# Nanobody substitutions against a catechol 2,3-dioxygenase-like enzyme

The target was a catechol 2,3-dioxygenase-like lactoylglutathione lyase family enzyme.

Target sequence: MIEGLSHITFITRDLDKMEEVLTTILDAKKIYDSGDRTFSLSKERFFDIGGVWVAIMEGDPLSEKTYNHVAFKMGVDEYDDRLQRIRSLGLEIREGRSRVPGEGQSIYFYDYDNHMFELHSGTLEERLKRYAAG

Starting nanobody, numbered sequentially along the chain: QVQLQESGGGLVQAGGSLRLSCAASGYTPSITSMGWYRQAPGKEREFVAAISRSGDAGYADSVKGRFTISRDNAKNTVYLQMNSLKPEDTAVYYCAASTLLGGKLNMYWGQGTQVTVSS

Backbone model:
């Protein structure tokens, strides 16, 4: 039986800068740092983000930006604060499509390694209810 | 607490250039980012540019390619080089600094400096 998501791994050219993205924007709590040891393929760090295990590993990141992304849930009142945090790191913010009532709010941004992230305040239940209405 | 002092505003003709400066004082080691916002009469304050502690810069689309933000870490000072100025750039420009302490983001603002671009 598949029991759900175990973890997500991102490859970064700079572990310190990626850690700053996770801690500043996503409230990441660092739980492991390999330091100079290489028990895995490269140096790595592990974080807890809202109960999800997120790993970062040193290496060559994505060469291009795409729409492939991971969305993290934010509170309904978090939009302005999270936007300011993203701006504070000089990161590229993508304007999303217009917000429709009942679908929540989203912020899309790229980290320094071309990974797209989304912060989203809506729920799947709300989205499906909205779609069923019309 | 963080105090911000802007300078460099003024009157310039369209196509001209200005350089804004903002010096931070007070509890500056907690500063994660410095940047610039602007507010034209009758409009909301809008983002212009920000630069992180490590020097990564981000810009609003309306100023990309014309404005450059830079930082002197030794002086806790941020600069905004504004080239190819347009009348639409006329606004009060506010320096901003952010701190992240205990997971809480706080924003600090300067008093603003007027930039007026005449045609």
């Amino acid at each position: 039986m598949i029991e759900g998501l175990s973890h997500i791994t991102f490859i970064t050219r700079d572990l310190d800068k990626m850690e700053e993205v996770l801690t500043t924007i996503l409230d990441a709590k660092k739980i492991y740092d390999s330091g100079d040891r290489t028990f895995s393929l490269s140096k790595e760090r592990f974080f807890d983000i809202g109960g999800v295990w997120v790993a970062i590993m040193e290496g060559d990141p994505l060469s291009e930006k795409t729409y492939n992304h991971v969305a993290f849930k934010m509170g309904v009142d978090e939009y302005d604060d999270r936007l300011q945090r993203i701006r504070s790191l000089g990161l590229e913010i993508r304007e999303g499509r217009s917000r429709v009532p009942g679908e929540g709010q989203s912020i899309y941004f790229y980290d320094y390694d071309n990974h797209m992230f989304e912060l989203h305040s809506g729920t799947l239940e709300e989205r499906l209810k909205r779609y069923a209405a019309g | 607490q963080v105090q911000l002092q802007e300078s460099g505003g003024g009157l310039v003709q369209a196509g001209g250039s200005l350089r804004l400066s903002c010096a931070a004082s007070g509890y500056t080691p907690s500063i994660t980012s410095m940047g610039w916002y602007r507010q034209a009469p009758g409009k909301e304050r809008e983002f212009v540019a920000a630069i992180s502690r490590s020097g990564d810069a981000g810009y609003a689309d309306s100023v990309k390619g014309r404005f450059t933000i830079s930082r002197d870490n030794a002086k806790n000072t941020v600069y905004l080089q504004m080239n190819s100025l347009k009348p639409e750039d006329t606004a009060v420009y506010y320096c901003a600094a952010s701190t992240l302490l205990g997971g809480k983001l706080n924003m600090y603002w300067g008093q603003g400096t007027q930039v007026t671009v005449s045609s």

All structures and binding effects described here were computed, and none was measured.

## 1. G to Q at position 58, K to E at position 104

Taken together, these substitutions gave a mutant predicted to bind far less tightly than the starting design, which stayed the baseline. Binder G58 in CDR2 had only grazed target G90, as binder K104 in CDR3 had grazed target R85. The mutant could not be placed reliably on the target, so its contacts offered no explanation and neither substitution could be singled out.

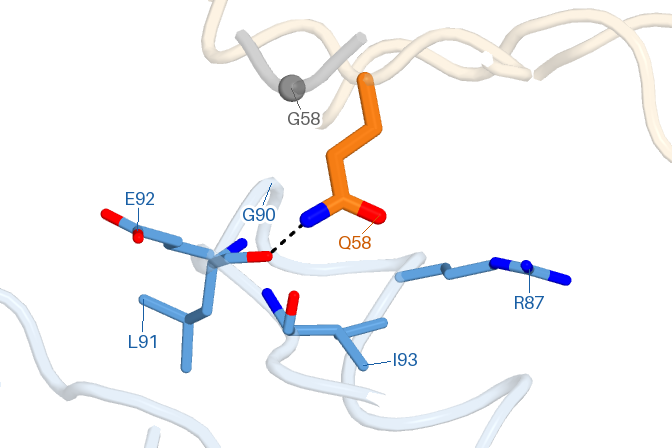
G to Q at position 58, with the old residue in gray, the new side chain in orange and target residues including R87, G90 and E92 in blue. Only one of the repeated predictions is pictured each time, with dashes for its possible hydrogen bonds; the text counts only contacts that most of the models share.

## 2. L to Y at position 105

Modelled binding moved sharply upward after L to Y at position 105, and the mutant became the baseline. The CDR3 leucine had rested against target Q84 and R85. Tyrosine kept R85 and exchanged Q84 for target T24, which suggested that its long aromatic side chain usefully bridged two helical stretches.

Elsewhere, binder A50 gained contact with target S88, and binder L100 shifted from target T24 to T23. The backbone of binder G103 lost its hydrogen bond to target R85.

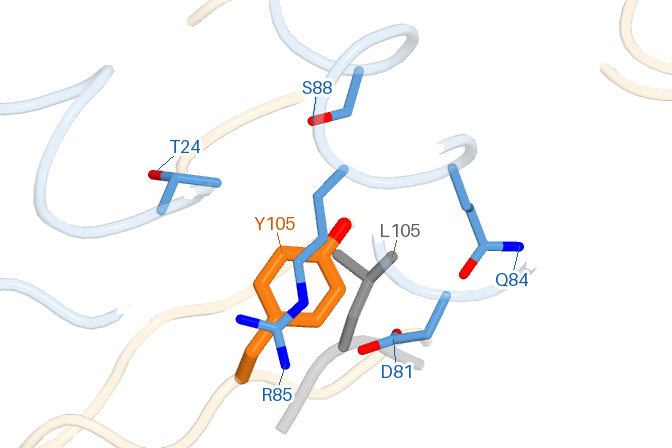
L to Y at position 105, with target T24, Q84 and R85.

## 3. T to V at position 32

With T to V at position 32, predicted affinity improved over the baseline. This CDR1 residue went from scarcely reaching target E20 to packing against it. Valine has nearly the shape of threonine, with a methyl in place of the hydroxyl, and it probably sat better along the nonpolar part of the glutamate side chain. The substitution was carried forward.

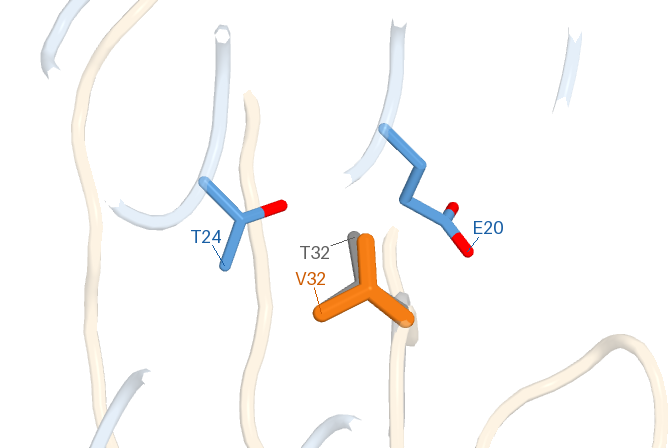
T to V at position 32, with target E20 and T24.

## 4. R to S at position 53, D to N at position 56

Carrying these two CDR2 substitutions, the modelled complex appeared far less stable than the baseline, and both were dropped. Binder R53 had lain against target E20 and formed a salt bridge with it, whereas serine offered only a hydrogen bond. Binder D56 had formed a salt bridge with target K17. Asparagine lost that pairing, hydrogen-bonded to the backbone of target L89 and G90, and stayed against target Y112. Binder V32 also lost its packing with E20.

Neutral hydrogen bonds seemed a poor exchange for the charge pairs, though the cost could not be divided between the two positions.

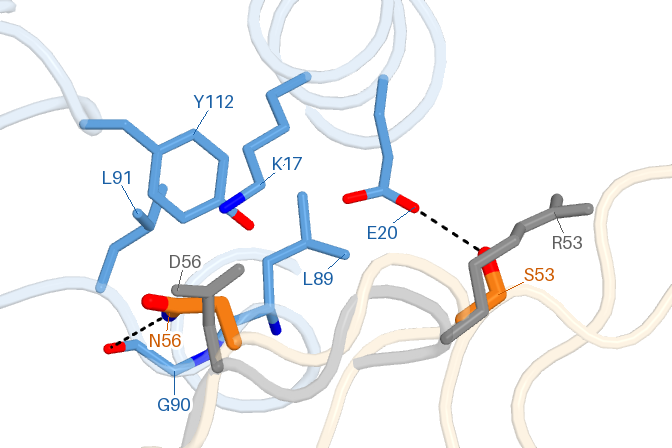
R to S at position 53 and D to N at position 56, with target K17, E20, L89, G90 and Y112.

## 5. S to A at position 98

S to A at position 98 was evaluated, and this binder was expected to bind about as strongly as the baseline. The CDR3 serine had hydrogen-bonded to target Q84, while alanine merely brushed target S88. The bond apparently added little, as often happens when water can satisfy the same polar groups. The baseline kept serine.

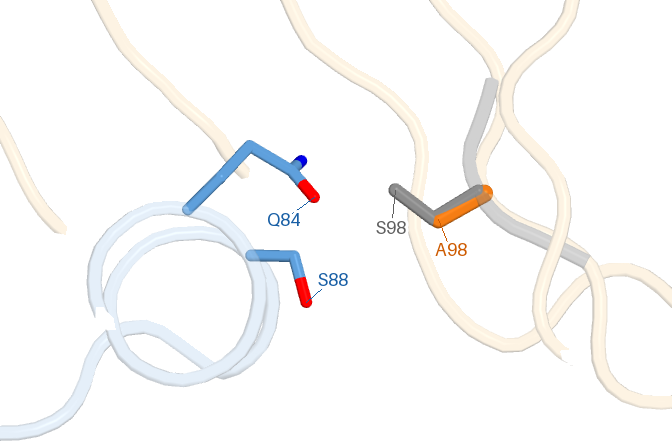
S to A at position 98, with target Q84 and S88.

## 6. S to D at position 54, D to S at position 56

Taken as a pair, these substitutions were predicted to loosen binding greatly, and the baseline stood. Binder S54 had touched target K17, while binder D56 had paired with that lysine's charge and leaned on target Y112. No dependable binding geometry emerged for the mutant. An acid at position 54 seemingly could not stand in for the one at 56, but there were no new contacts to confirm this.

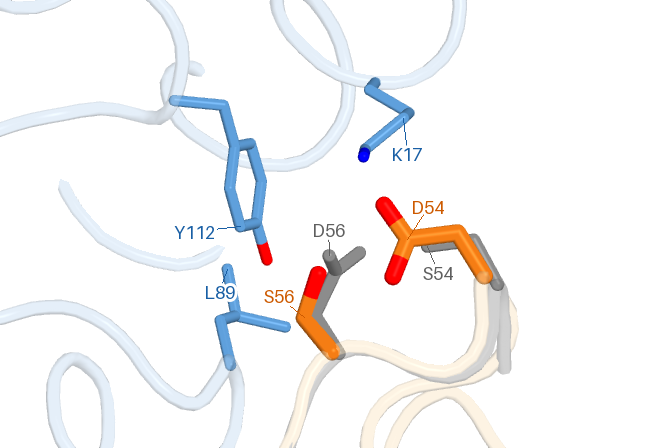
S to D at position 54 and D to S at position 56, overlaid on the baseline pose with target K17, L89 and Y112.

## 7. S to G at position 33, S to F at position 54

Per the model, binding moved upward after these substitutions, and both entered the baseline. Binder S54 had contacted only target K17, whereas phenylalanine spread across target D16, K17 and E20. In CDR1, binder S33 had packed against target S88 and hydrogen-bonded to its backbone, while glycine hardly reached it. Binder V32 gained contact with target L89.

The ring may have helped by covering the carbon portions of the charged side chains, and glycine may have let CDR1 settle differently. Neither was tested alone, so the credit belonged to the pair.

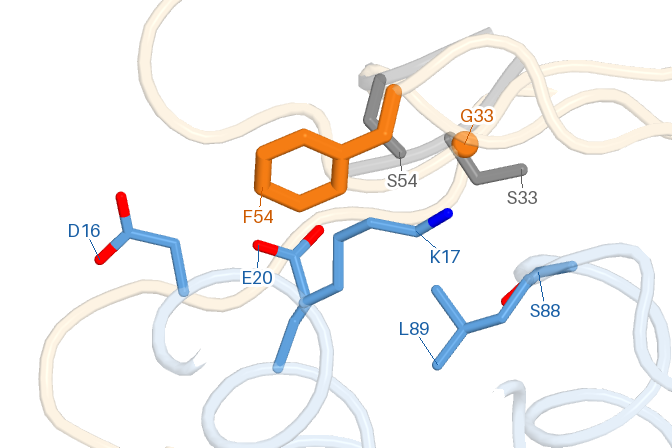
S to G at position 33 and S to F at position 54, with target D16, K17, E20, S88 and L89.

## 8. A to N at position 50, L to S at position 100

With these substitutions, computed affinity diminished versus the baseline, and neither was kept. Binder A50 in CDR2 had sat against target S88. Asparagine contacted target R87 and S88 and hydrogen-bonded to their backbone. In CDR3, serine gave up the packing of L100 against target T23 and only skimmed T24.

Burying a polar amide might have cost more than its new bonds returned, or the loss of leucine might have mattered. This mutant could not distinguish the two.

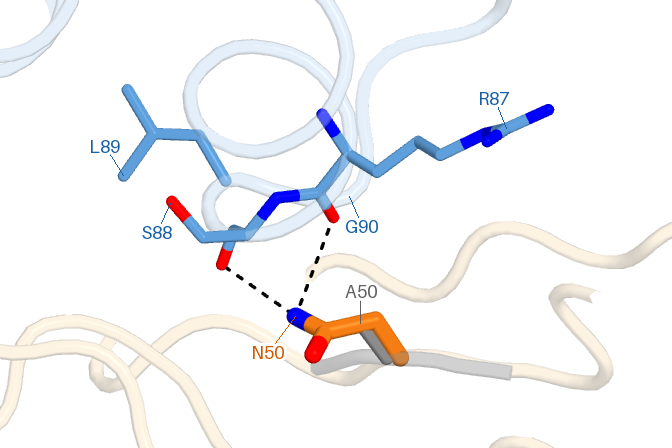
A to N at position 50, with target R87, S88, L89 and G90.

## 9. F to H at position 54

Carrying F to H at position 54, the predicted complex appeared about as stable as the baseline. Histidine stayed against target K17 and replaced the packing on target D16 and E20 with a hydrogen bond to E20. That bond plausibly made up for the smaller ring's reduced coverage. Phenylalanine remained in the baseline.

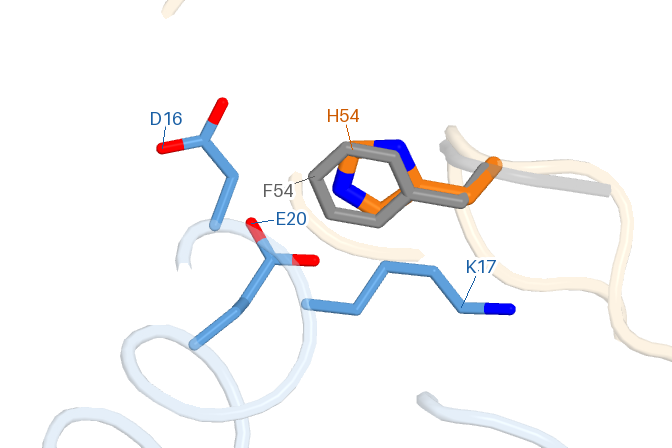
F to H at position 54, with target D16, K17 and E20.

## 10. S to L at position 52

On evaluation, S to L at position 52 gave a binder predicted to bind far more weakly than the baseline. The small CDR2 serine had fitted against target L89, and the mutant had no trustworthy placement on the target. Although a leucine might seem a natural partner for L89, the likeliest reading was that there was no room for it. Serine was retained.

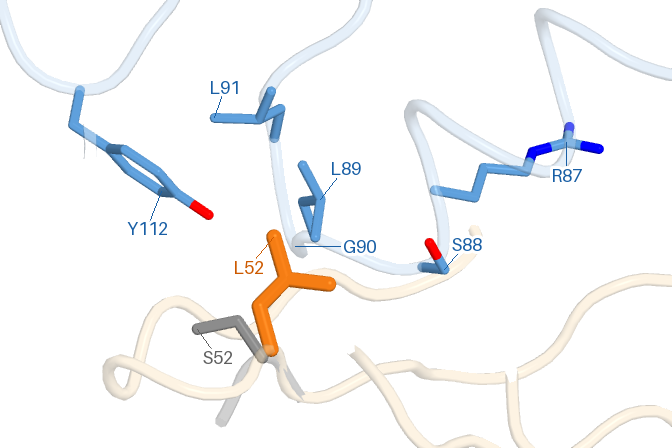
S to L at position 52, superimposed on the baseline pose with target S88, L89, G90 and Y112.

## 11. A to Y at position 50, D to I at position 56

Taken together, these substitutions were expected to make binding less tight, and the baseline was unchanged. Binder Y50 reached target R87 as well as S88, and binder L100 gained contact with target T24. Binder I56 still lay against target Y112 but could not form the salt bridge with K17.

The added packing evidently fell short of offsetting the lost charge pair, crowding at position 50, or both.

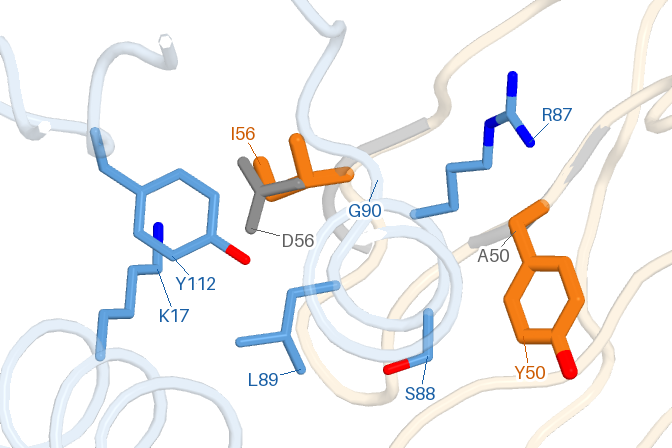
A to Y at position 50 and D to I at position 56, with target K17, R87, S88 and Y112.

## 12. R to A at position 53, S to N at position 98

Modelled binding moved downward after these substitutions, which were set aside. Binder A53 made no lasting contact with the target, forfeiting the arginine's packing and salt bridge with target E20. Binder S98 only grazed target S88 in this baseline, and asparagine packed against it.

Position 53 was the likelier cause, since mutant 4 had also lost the arginine and position 98 had tolerated alanine. A penalty from asparagine could not be excluded.

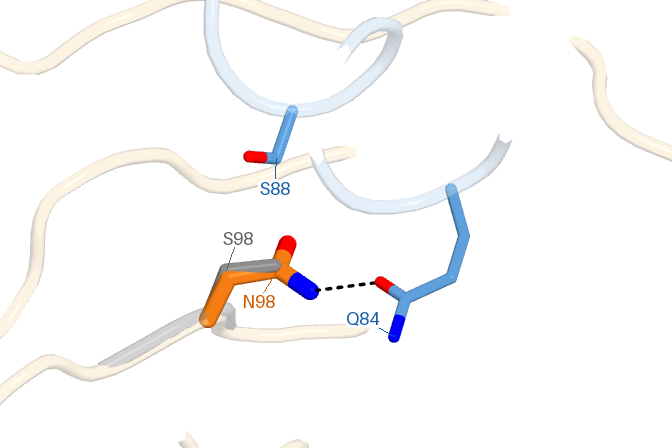
S to N at position 98, with target Q84 and S88.

## 13. F to W at position 54, G to T at position 58

With these substitutions, predicted affinity held at about the baseline level, and neither was adopted. Binder W54 covered target D16, K17 and E20 as phenylalanine had, and added a hydrogen bond to E20. Binder T58 packed against target R87 and G90, where glycine had scarcely met G90. Binder A50 lost its contact with target S88. These changes either balanced out or each mattered little.

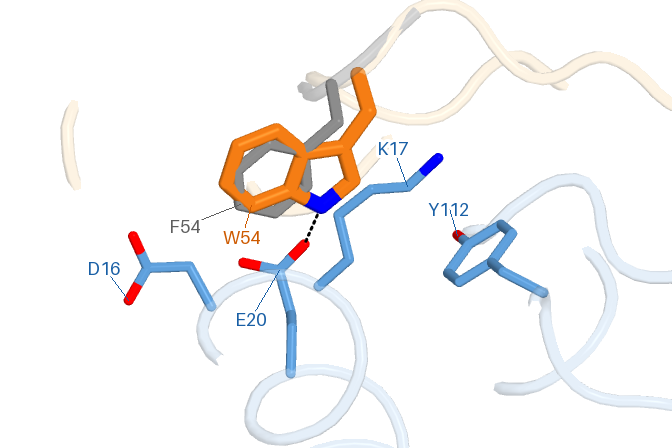
F to W at position 54, with target D16, K17, E20 and Y112.

## 14. Y to D at position 105

Carrying Y to D at position 105, the computed complex appeared less stable than the baseline. Tyrosine had spanned target T24 and R85, while aspartate held no persistent contact. Despite its opposite charge, it formed no salt bridge with R85, perhaps because it was too short. Tyrosine stayed.

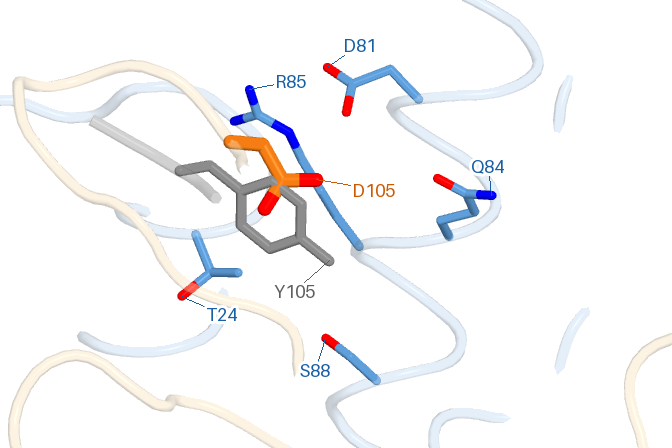
Y to D at position 105, with target T24, D81, Q84 and R85.

## 15. F to W at position 54

F to W at position 54 was evaluated by itself, and the binder was predicted to bind about as strongly as the baseline. Tryptophan again lay over target D16, K17 and E20 and hydrogen-bonded to E20. With phenylalanine, histidine and tryptophan faring alike, the exact ring seemed unimportant. Comparison with mutant 13 suggested that threonine at binder position 58 had also been roughly neutral. The baseline kept F54.

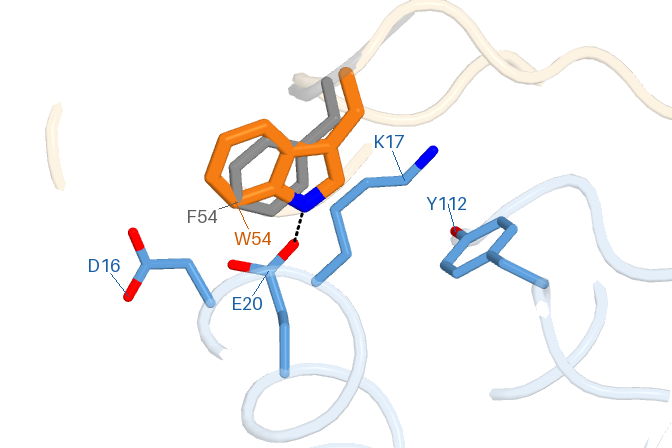
F to W at position 54, beside target D16, K17 and E20.

## 16. L to N at position 100

Taken alone, L to N at position 100 gave a mutant that, by prediction, might well bind as tightly as the baseline. Leucine's packing against target T23 gave way to a hydrogen bond with target T24, apparently an even trade. This tolerance hinted that position 50 had caused the decline in mutant 8, although the serine tried there at position 100 made no such bond. Leucine was kept.

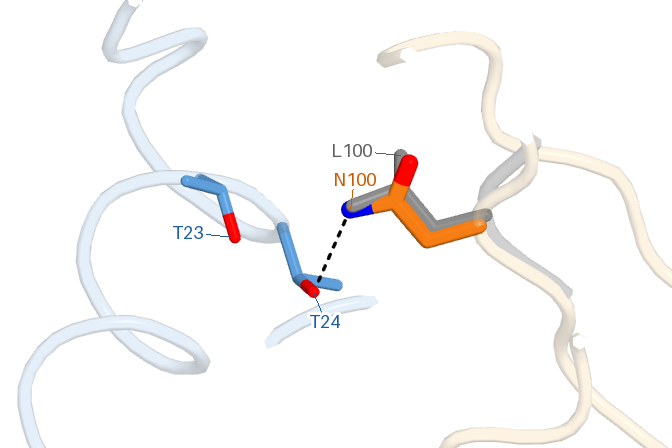
L to N at position 100, with target T23 and T24.

## 17. Y to I at position 105

Per the model, binding moved downward after Y to I at position 105, and tyrosine remained. Like the original leucine, isoleucine contacted target Q84 and R85 without reaching T24. Binder G103 recovered its backbone hydrogen bond to R85, binder L100 regained T24, and binder S98 hydrogen-bonded to target S88. However, binder V32 lost its packing with target E20 and L89, as did binder A50 with S88.

Tyrosine thus outperformed leucine, isoleucine and aspartate, possibly because its reach also helped to seat the other loops.

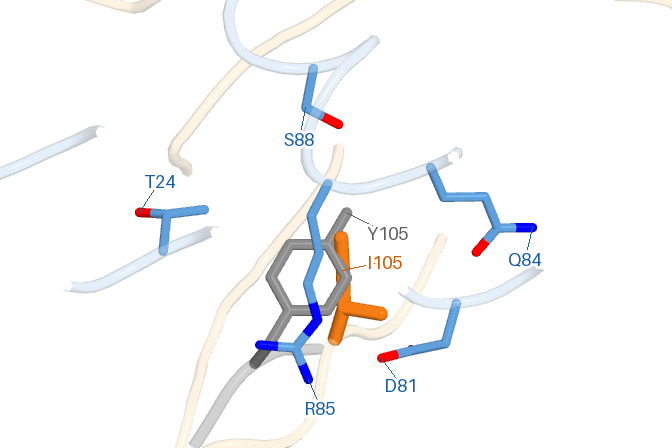
Y to I at position 105, with target T24, Q84, R85 and S88.

## The best design and what the predictions favored

The best design was mutant 7, which was predicted to bind far better than the start and had a confidently modelled interface. It carried T to V at position 32, S to G at position 33, S to F at position 54 and L to Y at position 105.

Final sequence: QVQLQESGGGLVQAGGSLRLSCAASGYTPSIVGMGWYRQAPGKEREFVAAISRFGDAGYADSVKGRFTISRDNAKNTVYLQMNSLKPEDTAVYYCAASTLLGGKYNMYWGQGTQVTVSS

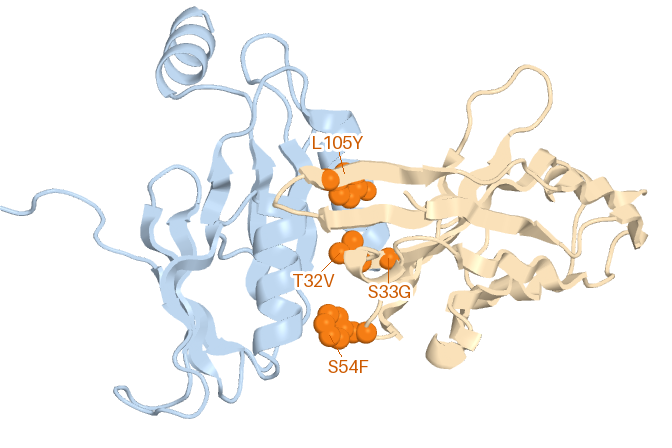
The whole final complex, with the target in pale blue, the binder in pale orange and the side chains that differ from the start as orange spheres.

On this largely helical site, the predictions favored a binder that matched the target's charges and packed against its long side chains. In CDR2, that meant a positive R53 against target E20, a negative D56 against target K17, and an aromatic ring at position 54 over the same patch, which had arrived together with G33. They also favored a long aromatic Y105 spanning target T24 and R85, a compact nonpolar V32 against target E20 and L89, and small residues at positions 50 and 52 facing target S88 and L89. Binder F47 and M107 contacted target R87 and Q84, respectively, but were never varied.

The predictions disfavored leucine at binder position 52 and an aliphatic or acidic residue at 105. Removing the charge at 53 or 56, enlarging position 50, and combining Q58 with E104 also looked best avoided, though that evidence came only from double mutants. Position 98 tolerated alanine and position 100 tolerated asparagine, and extra hydrogen bonds were no reliable route to better predicted binding.